The binder covered a largely hydrophobic face of a STAS domain-containing protein, formed by several strands, the loops around them and the edge of a helix.

Target sequence: MSTGHVEYASLNGTHIFKLIGEVRAHSCISLDKLLNRIEQQENVVGAIVDLTQTTFIDSTVLGILAKLGLKLKQTHHIQAVMLSTNPDITTLANSMGLGQVFVILNYCGDPNVCTLTLTDEQITHNAMLRTVLDAHKTLMKLNANNQNMFEPLVKQLQKEQDTLEQVSDKQNA

The starting design was a three-helix minibinder of 67 residues: SEELTPEEKEALFMKAFDEMIAILEKAKEGIPAEKVKKDLEELMEKYKGKNKKFERRAEAVKQYLFN

Computed backbone of the complex, before any changes:
Amino acid sequence: MSTGHVEYASLNGTHIFKLIGEVRAHSCISLDKLLNRIEQQENVVGAIVDLTQTTFIDSTVLGILAKLGLKLKQTHHIQAVMLSTNPDITTLANSMGLGQVFVILNYCGDPNVCTLTLTDEQITHNAMLRTVLDAHKTLMKLNANNQNMFEPLVKQLQKEQDTLEQVSDKQNA
Amino acid sequence: SEELTPEEKEALFMKAFDEMIAILEKAKEGIPAEKVKKDLEELMEKYKGKNKKFERRAEAVKQYLFN
């Protein structure tokens, strides 16, 4: 079943994000927006990303999560926690360098914490392209292997973005 | 009731936070969860009353991971 979604809770100023099911970029637009708002807060004390119910996750979603991890480390001097009990998901997260910005632990979360399901919104092709590009640029920052793996894709997406921005500028007259 | 500067508060938080991360990473070494929880509780006692940001963070971690 392709019913992936994101749930959110705040626990004493720590932000908890549960990714459930098959989580893809289209399921994470509201998550990405929420992360941008949270990063701007002065009183952020931490984050926990709970992947213990995740059955599939793509590289764009991992890049969105890496962006959270990097911003918390750079702005608030903290390393977020990531929970993963599925060895395939854990291996994927580690292979993409998420262990550099998260402490990845094999613990289950607290099922009694009440969560709110994030509802995804439709976005334009240009906005999705920007999200995918930013996510992969973020993954490239984590290590040299990611840089080599994603550099051709990022160069292609950057060229497409530049073309679309030129068209948009001409239409805004 | 001496007030720490914002820089001193942040340095204390970063120190306490680094200590907490080192404790949590023991889970990767196969240390039992009960020992990790106990070590976290000892750290929380060490910093009790000294940094509210750290206290809130540690309580959330303890509750969510070890309830």
């Amino acid at each position: 079943m392709s019913t992936g979604h994101v749930e959110y809770a705040s626990l004493n100023g720590t932000h908890i994000f549960k990714l459930i099911g098959e989580v893809r970029a289209h399921s994470c637009i509201s998550l990405d927006k929420l992360l941008n708002r949270i990063e701007q807060q002065e009183n952020v004390v931490g984050a926990i990303v709970d992947l213990t119910q995740t059955t599939f996750i793509d590289s764009t979603v991992l890049g969105i999560l890496a962006k959270l991890g990097l911003k918390l480390k750079q702005t608030h001097h903290i390393q977020a926690v990531m929970l993963s009990t599925n060895p395939d998901i854990t291996t994927l997260a580690n292979s993409m360098g998420l262990g550099q910005v998260f402490v990845i632990l094999n613990y289950c979360g607290d099922p009694n914490v009440c969560t709110l399901t994030l509802t995804d919104e439709q976005i334009t092709h240009n906005a999705m392209l920007r999200t995918v590009l930013d996510a992969h640029k973020t993954l490239m920052k984590l290590n040299a292997n990611n840089q080599n793996m994603f550099e051709p894709l990022v160069k292609q997406l950057q060229k497409e973005q530049d073309t679309l921005e030129q068209v948009s500028d001409k239409q805004n007259a | 009731s001496e007030e720490l500067t914002p820089e001193e508060k942040e340095a204390l938080f970063m120190k306490a936070f680094d200590e907490m991360i080192a404790i949590l990473e023991k889970a990767k070494e196969g240390i039992p969860a009960e020992k990790v929880k106990k070590d976290l509780e000892e750290l929380m006692e060490k910093y009790k009353g000294k940094n509210k940001k750290f206290e809130r963070r540690a309580e959330a971690v303890k509750q969510y991971l070890f309830n």

All structures and effects on binding described here were computed, and none was measured in a laboratory. Each candidate was made from, and compared with, the best design so far, called the reference.

The first candidate carried K28N/F66W. In the binder's first helix, K28 had grazed target V103 and I104, while F66 in the third had rested on target Y107. With these substitutions, predicted affinity climbed, and the candidate became the reference. N28 only brushed target N106, and W66 only brushed Y107, but the backbone of binder L24 gained a hydrogen bond to Y107. The benefit may have been indirect, and this comparison could not assign it to either substitution.

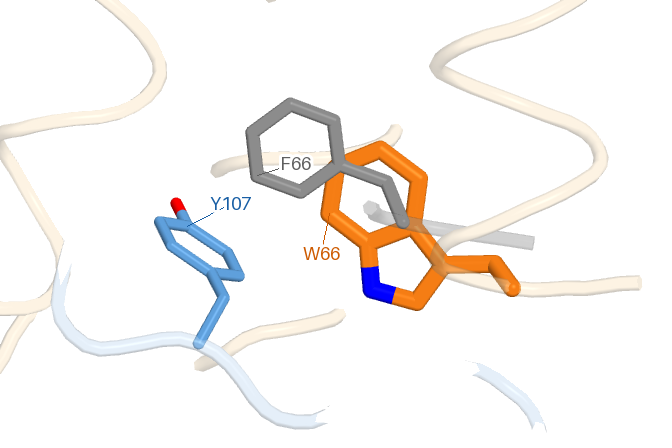
F66W beside target Y107, with the old side chain gray, the new one orange and the target blue. These views use one predicted model apiece and draw its polar contacts as dashes; the text counts only contacts that most of the models share.

R57Y replaced a third-helix arginine that lay against target V45 and G46 and hydrogen-bonded to the Q79 backbone. Modelled binding afterward was about the same, so the reference stood. Tyrosine kept those contacts, reached target T14 and I78, and bonded to the A47 backbone. Losses elsewhere, including the bond from binder L24 to target Y107, may have offset these additions.

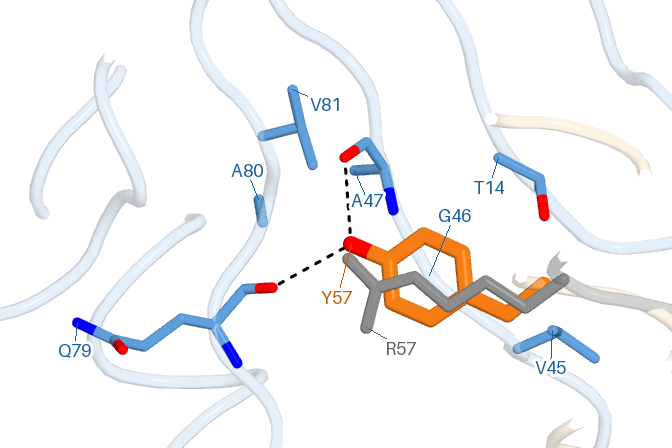
R57Y with target T14, V45, G46, A47 and Q79.

Y64L exchanged a third-helix tyrosine that sat among target I16, I48, L83 and V113 and hydrogen-bonded to D50. The computed effect was strongly unfavorable for binding, and tyrosine stayed. The candidate could not be placed reliably on the target, so its contacts were unknown. Leucine presumably lacked both the reach to cover this patch and the hydroxyl to pair with the aspartate.

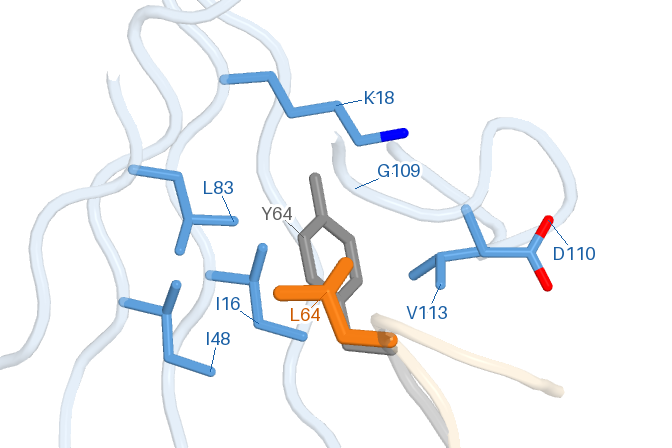
Y64L with target I16, K18, I48, L83 and V113.

F17Y added a hydroxyl to a first-helix ring that touched target Q79, V81 and V103. Carrying it, the binder was predicted to bind far more weakly than the reference, and the substitution was dropped. Tyrosine met target I78 and bonded to the Q79 backbone but left V81 and V103, while binder L24 lost its hold on target Y107. Accommodating a hydroxyl on a rigid ring may have displaced the helix.

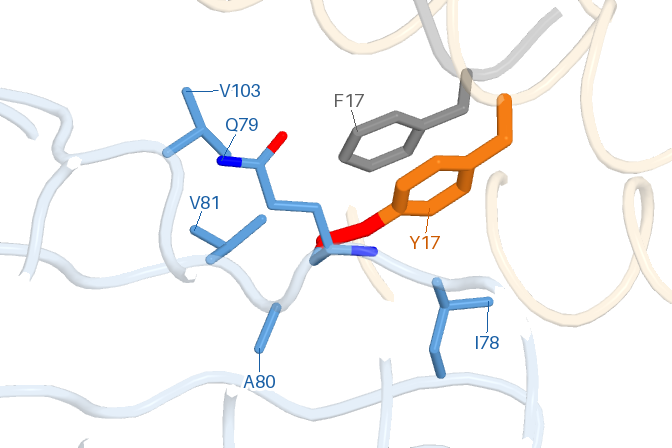
F17Y with target I78, Q79, V81 and V103.

A27L enlarged a first-helix alanine in contact with target Y107. Once the binder took on leucine, its expected engagement with the target was enhanced, and this became the reference. L27 still met Y107, and neighboring binder N28 gained hydrogen bonds to the backbone of target I104 and N106. The larger hydrophobic side chain probably covered the aromatic ring better and helped seat this end of the helix.

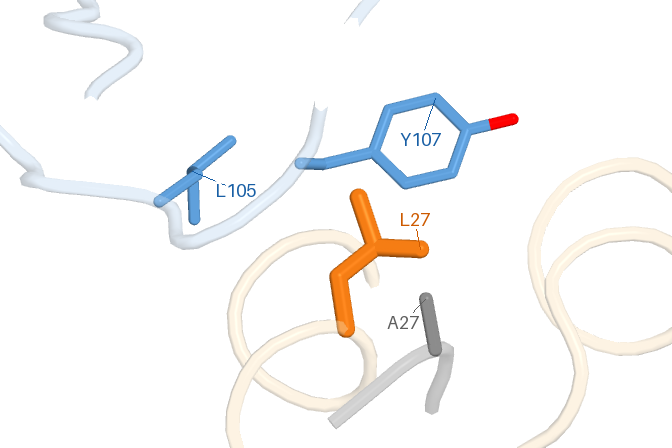
A27L with target L105 and Y107.

W66F restored the original residue where tryptophan now lay against target Y107 and hydrogen-bonded to it. With this reversal, predicted affinity was essentially preserved, and the reference kept W66. Phenylalanine also contacted Y107, which gained a bond to the backbone of binder L65. Either ring seemed sufficient, hinting that K28N had mattered more in the first candidate, although the background had since changed.

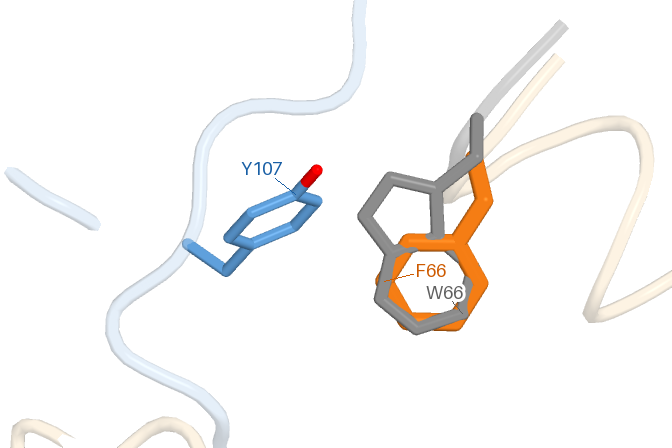
W66F beside target Y107.

K53R altered a third-helix lysine resting on target V45. Computed binding was much the same, and lysine was retained. Arginine kept that contact and bonded to the backbone of target H76. Such a bond at the rim may have been worth little more than the bonds to water it replaced.

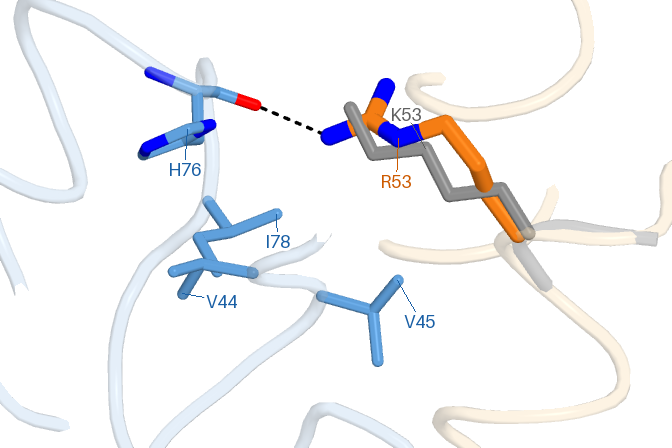
K53R with target V44, V45, H76 and I78.

L24M changed a first-helix leucine that leaned on target L105. The predicted effect was roughly neutral for binding, leaving the reference in place. Methionine touched the same residue, and its similar size and hydrophobicity probably made it an equivalent partner.

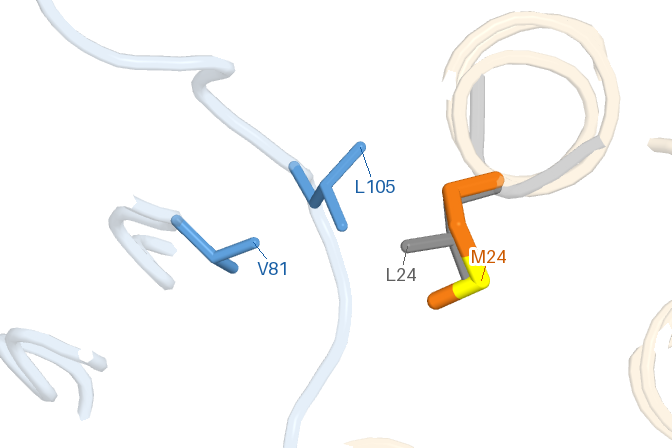
L24M with target V81 and L105.

L24Q put a polar side chain in place of the same leucine beside target L105. Carrying glutamine, the binder was about level with the reference in modelled binding, and leucine stayed. Q24 still touched L105, and binder R56 gained a hydrogen bond to target N12. Taken with methionine, this suggested that a medium-length side chain sufficed here even with a polar tip.

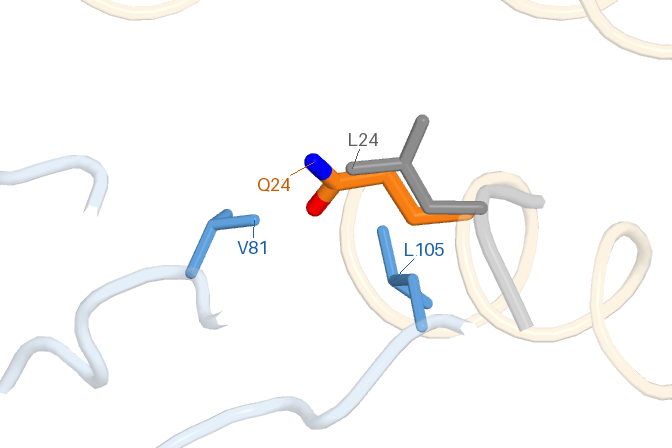
L24Q with target V81 and L105.

V61I lengthened a third-helix valine that only just reached target I48. With isoleucine, engagement was expected to be preserved, and the reference was unchanged. The new side chain made fuller contact with target I48 and also met V81. Added hydrophobic packing often helps, and the contacts did not explain why it brought no clear gain here.

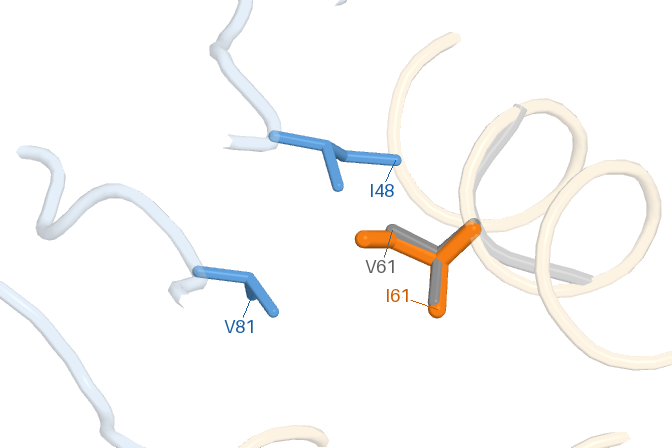
V61I with target I48 and V81.

Y64M replaced the tyrosine that bonded to target D50 and, in this reference, contacted I16, I48, L83, P111 and V113. Where methionine was introduced, predicted affinity fell steeply, and the candidate was set aside. M64 kept target I16, I48 and P111 and made a backbone bond with D110, but lost D50, L83 and V113. As with leucine, hydrophobicity alone appeared insufficient, though neither candidate separated the value of the ring from that of its hydroxyl.

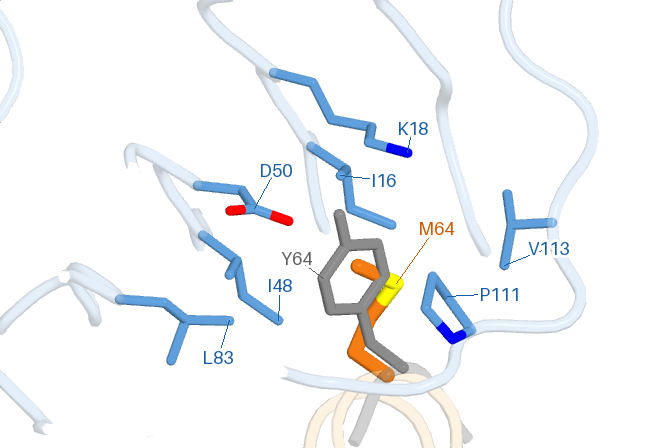
Y64M with target I16, I48, D50, L83, P111 and V113.

R56K shortened a third-helix arginine that touched target N12 and V45 and bonded to the backbone of N12 and N43. Binding after the substitution was computed to be about the same, so arginine remained. Lysine kept only the contact with N12, without the hydrogen bonds, which implied that those bonds to the target's loops contributed little.

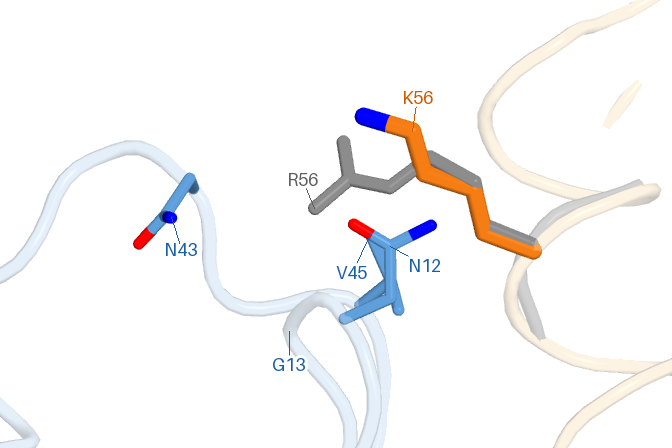
R56K with target N12, G13, N43 and V45.

L65N placed an amide near the end of the third helix, where leucine had nestled against target L83 and Y107. The modelled effect was highly unfavorable for binding, and leucine was kept. N65 still touched Y107, and its backbone bonded to target Y107 and G109, but the L83 contact disappeared. A small polar group was probably a poor cover for this hydrophobic part of the strands.

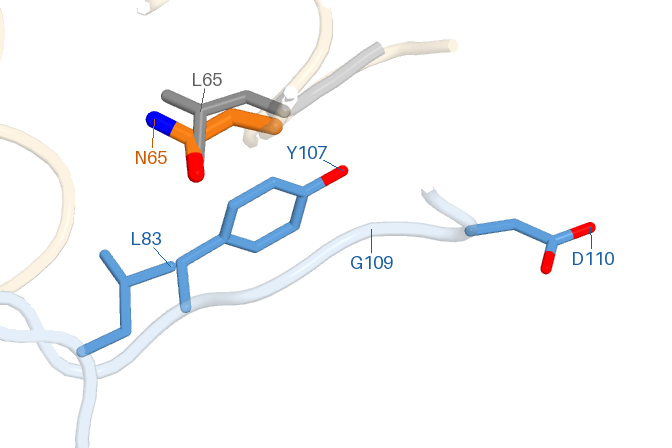
L65N with target L83, Y107, G109 and D110.

F17Q removed the first-helix ring, which by then lay against target I78 and Q79. Carrying glutamine, the binder was improved in predicted binding and became the reference. Q17 kept both contacts and hydrogen-bonded to the backbone of target H77 and Q79, while binder E10, I21 and K53 gained contacts along the same loop. Tyrosine had also bonded to Q79, so the advantage likely lay in a slim, flexible amide that could both donate and accept bonds without crowding the loop.

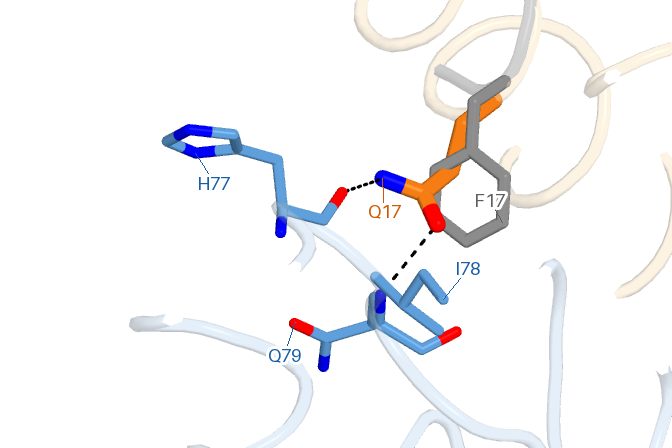
F17Q with target H77, I78 and Q79.

M14Y/Q17Y changed both that glutamine, with its bonds to target H77 and Q79, and a first-helix methionine touching H77. When the binder took on the pair, its expected engagement was impaired, and neither was carried forward. Y14 spread across target H76, H77 and I78, while Y17 kept the bond to Q79 but lost the one to H77. The earlier F17Y result cast suspicion on Y17, although the separate effect of Y14 remained unknown.

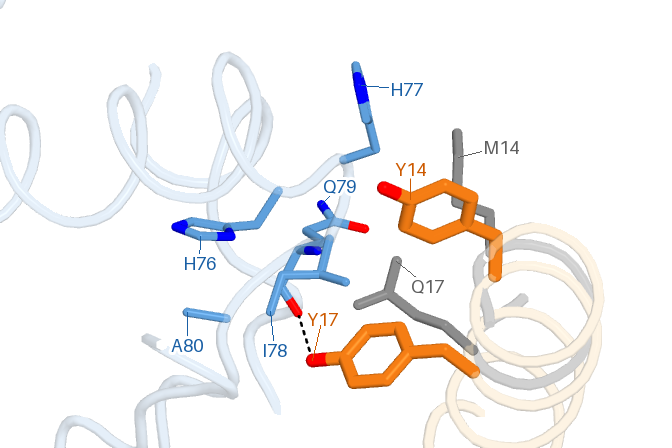
M14Y/Q17Y with target H76, H77, I78 and Q79.

I21K introduced a charge where a first-helix isoleucine contacted target Q79 and V103. With lysine there, predicted affinity held roughly steady, and the reference stood. K21 kept V103 but lost Q79. Its hydrocarbon stem may have stood in for isoleucine while the charged tip stayed in water.

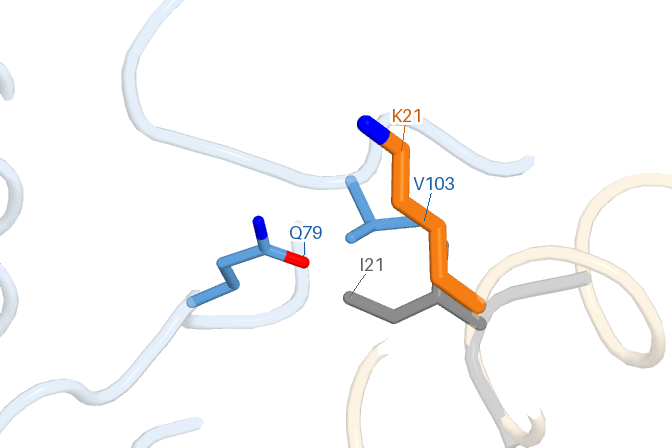
I21K with target Q79 and V103.

The best design overall carried F17Q/A27L/K28N/F66W and was predicted to bind far better than the start: SEELTPEEKEALFMKAQDEMIAILEKLNEGIPAEKVKKDLEELMEKYKGKNKKFERRAEAVKQYLWN

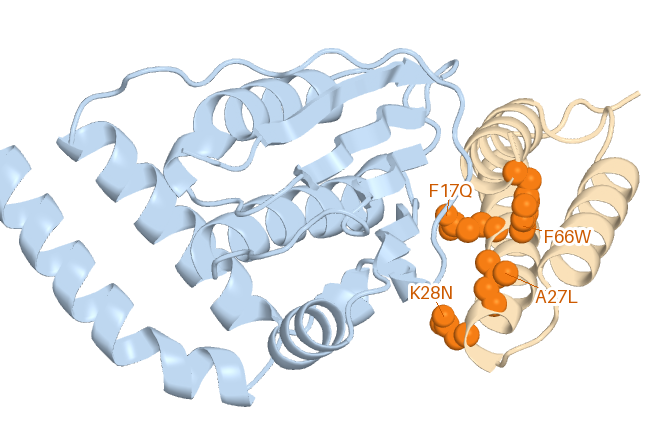
The final complex, with the target pale blue, the binder pale orange and the side chains that differ from the start as orange spheres.

Against this target, the predictions favored a binder anchored by tyrosine at position 64, covering the hydrophobic strands and bonding to target D50, and by leucine at 65, against target L83 and Y107. On the first helix they favored glutamine at 17, paired with the backbone of target H77 and Q79, and leucine at 27 against Y107, probably supported by asparagine at 28 bonding to the nearby target backbone. Either aromatic residue tested served at binder position 66, and positions 21, 24, 53, 56, 57 and 61 tolerated the alternatives tried. The predictions argued against leucine or methionine at 64, a small polar residue at 65 and tyrosine at 17.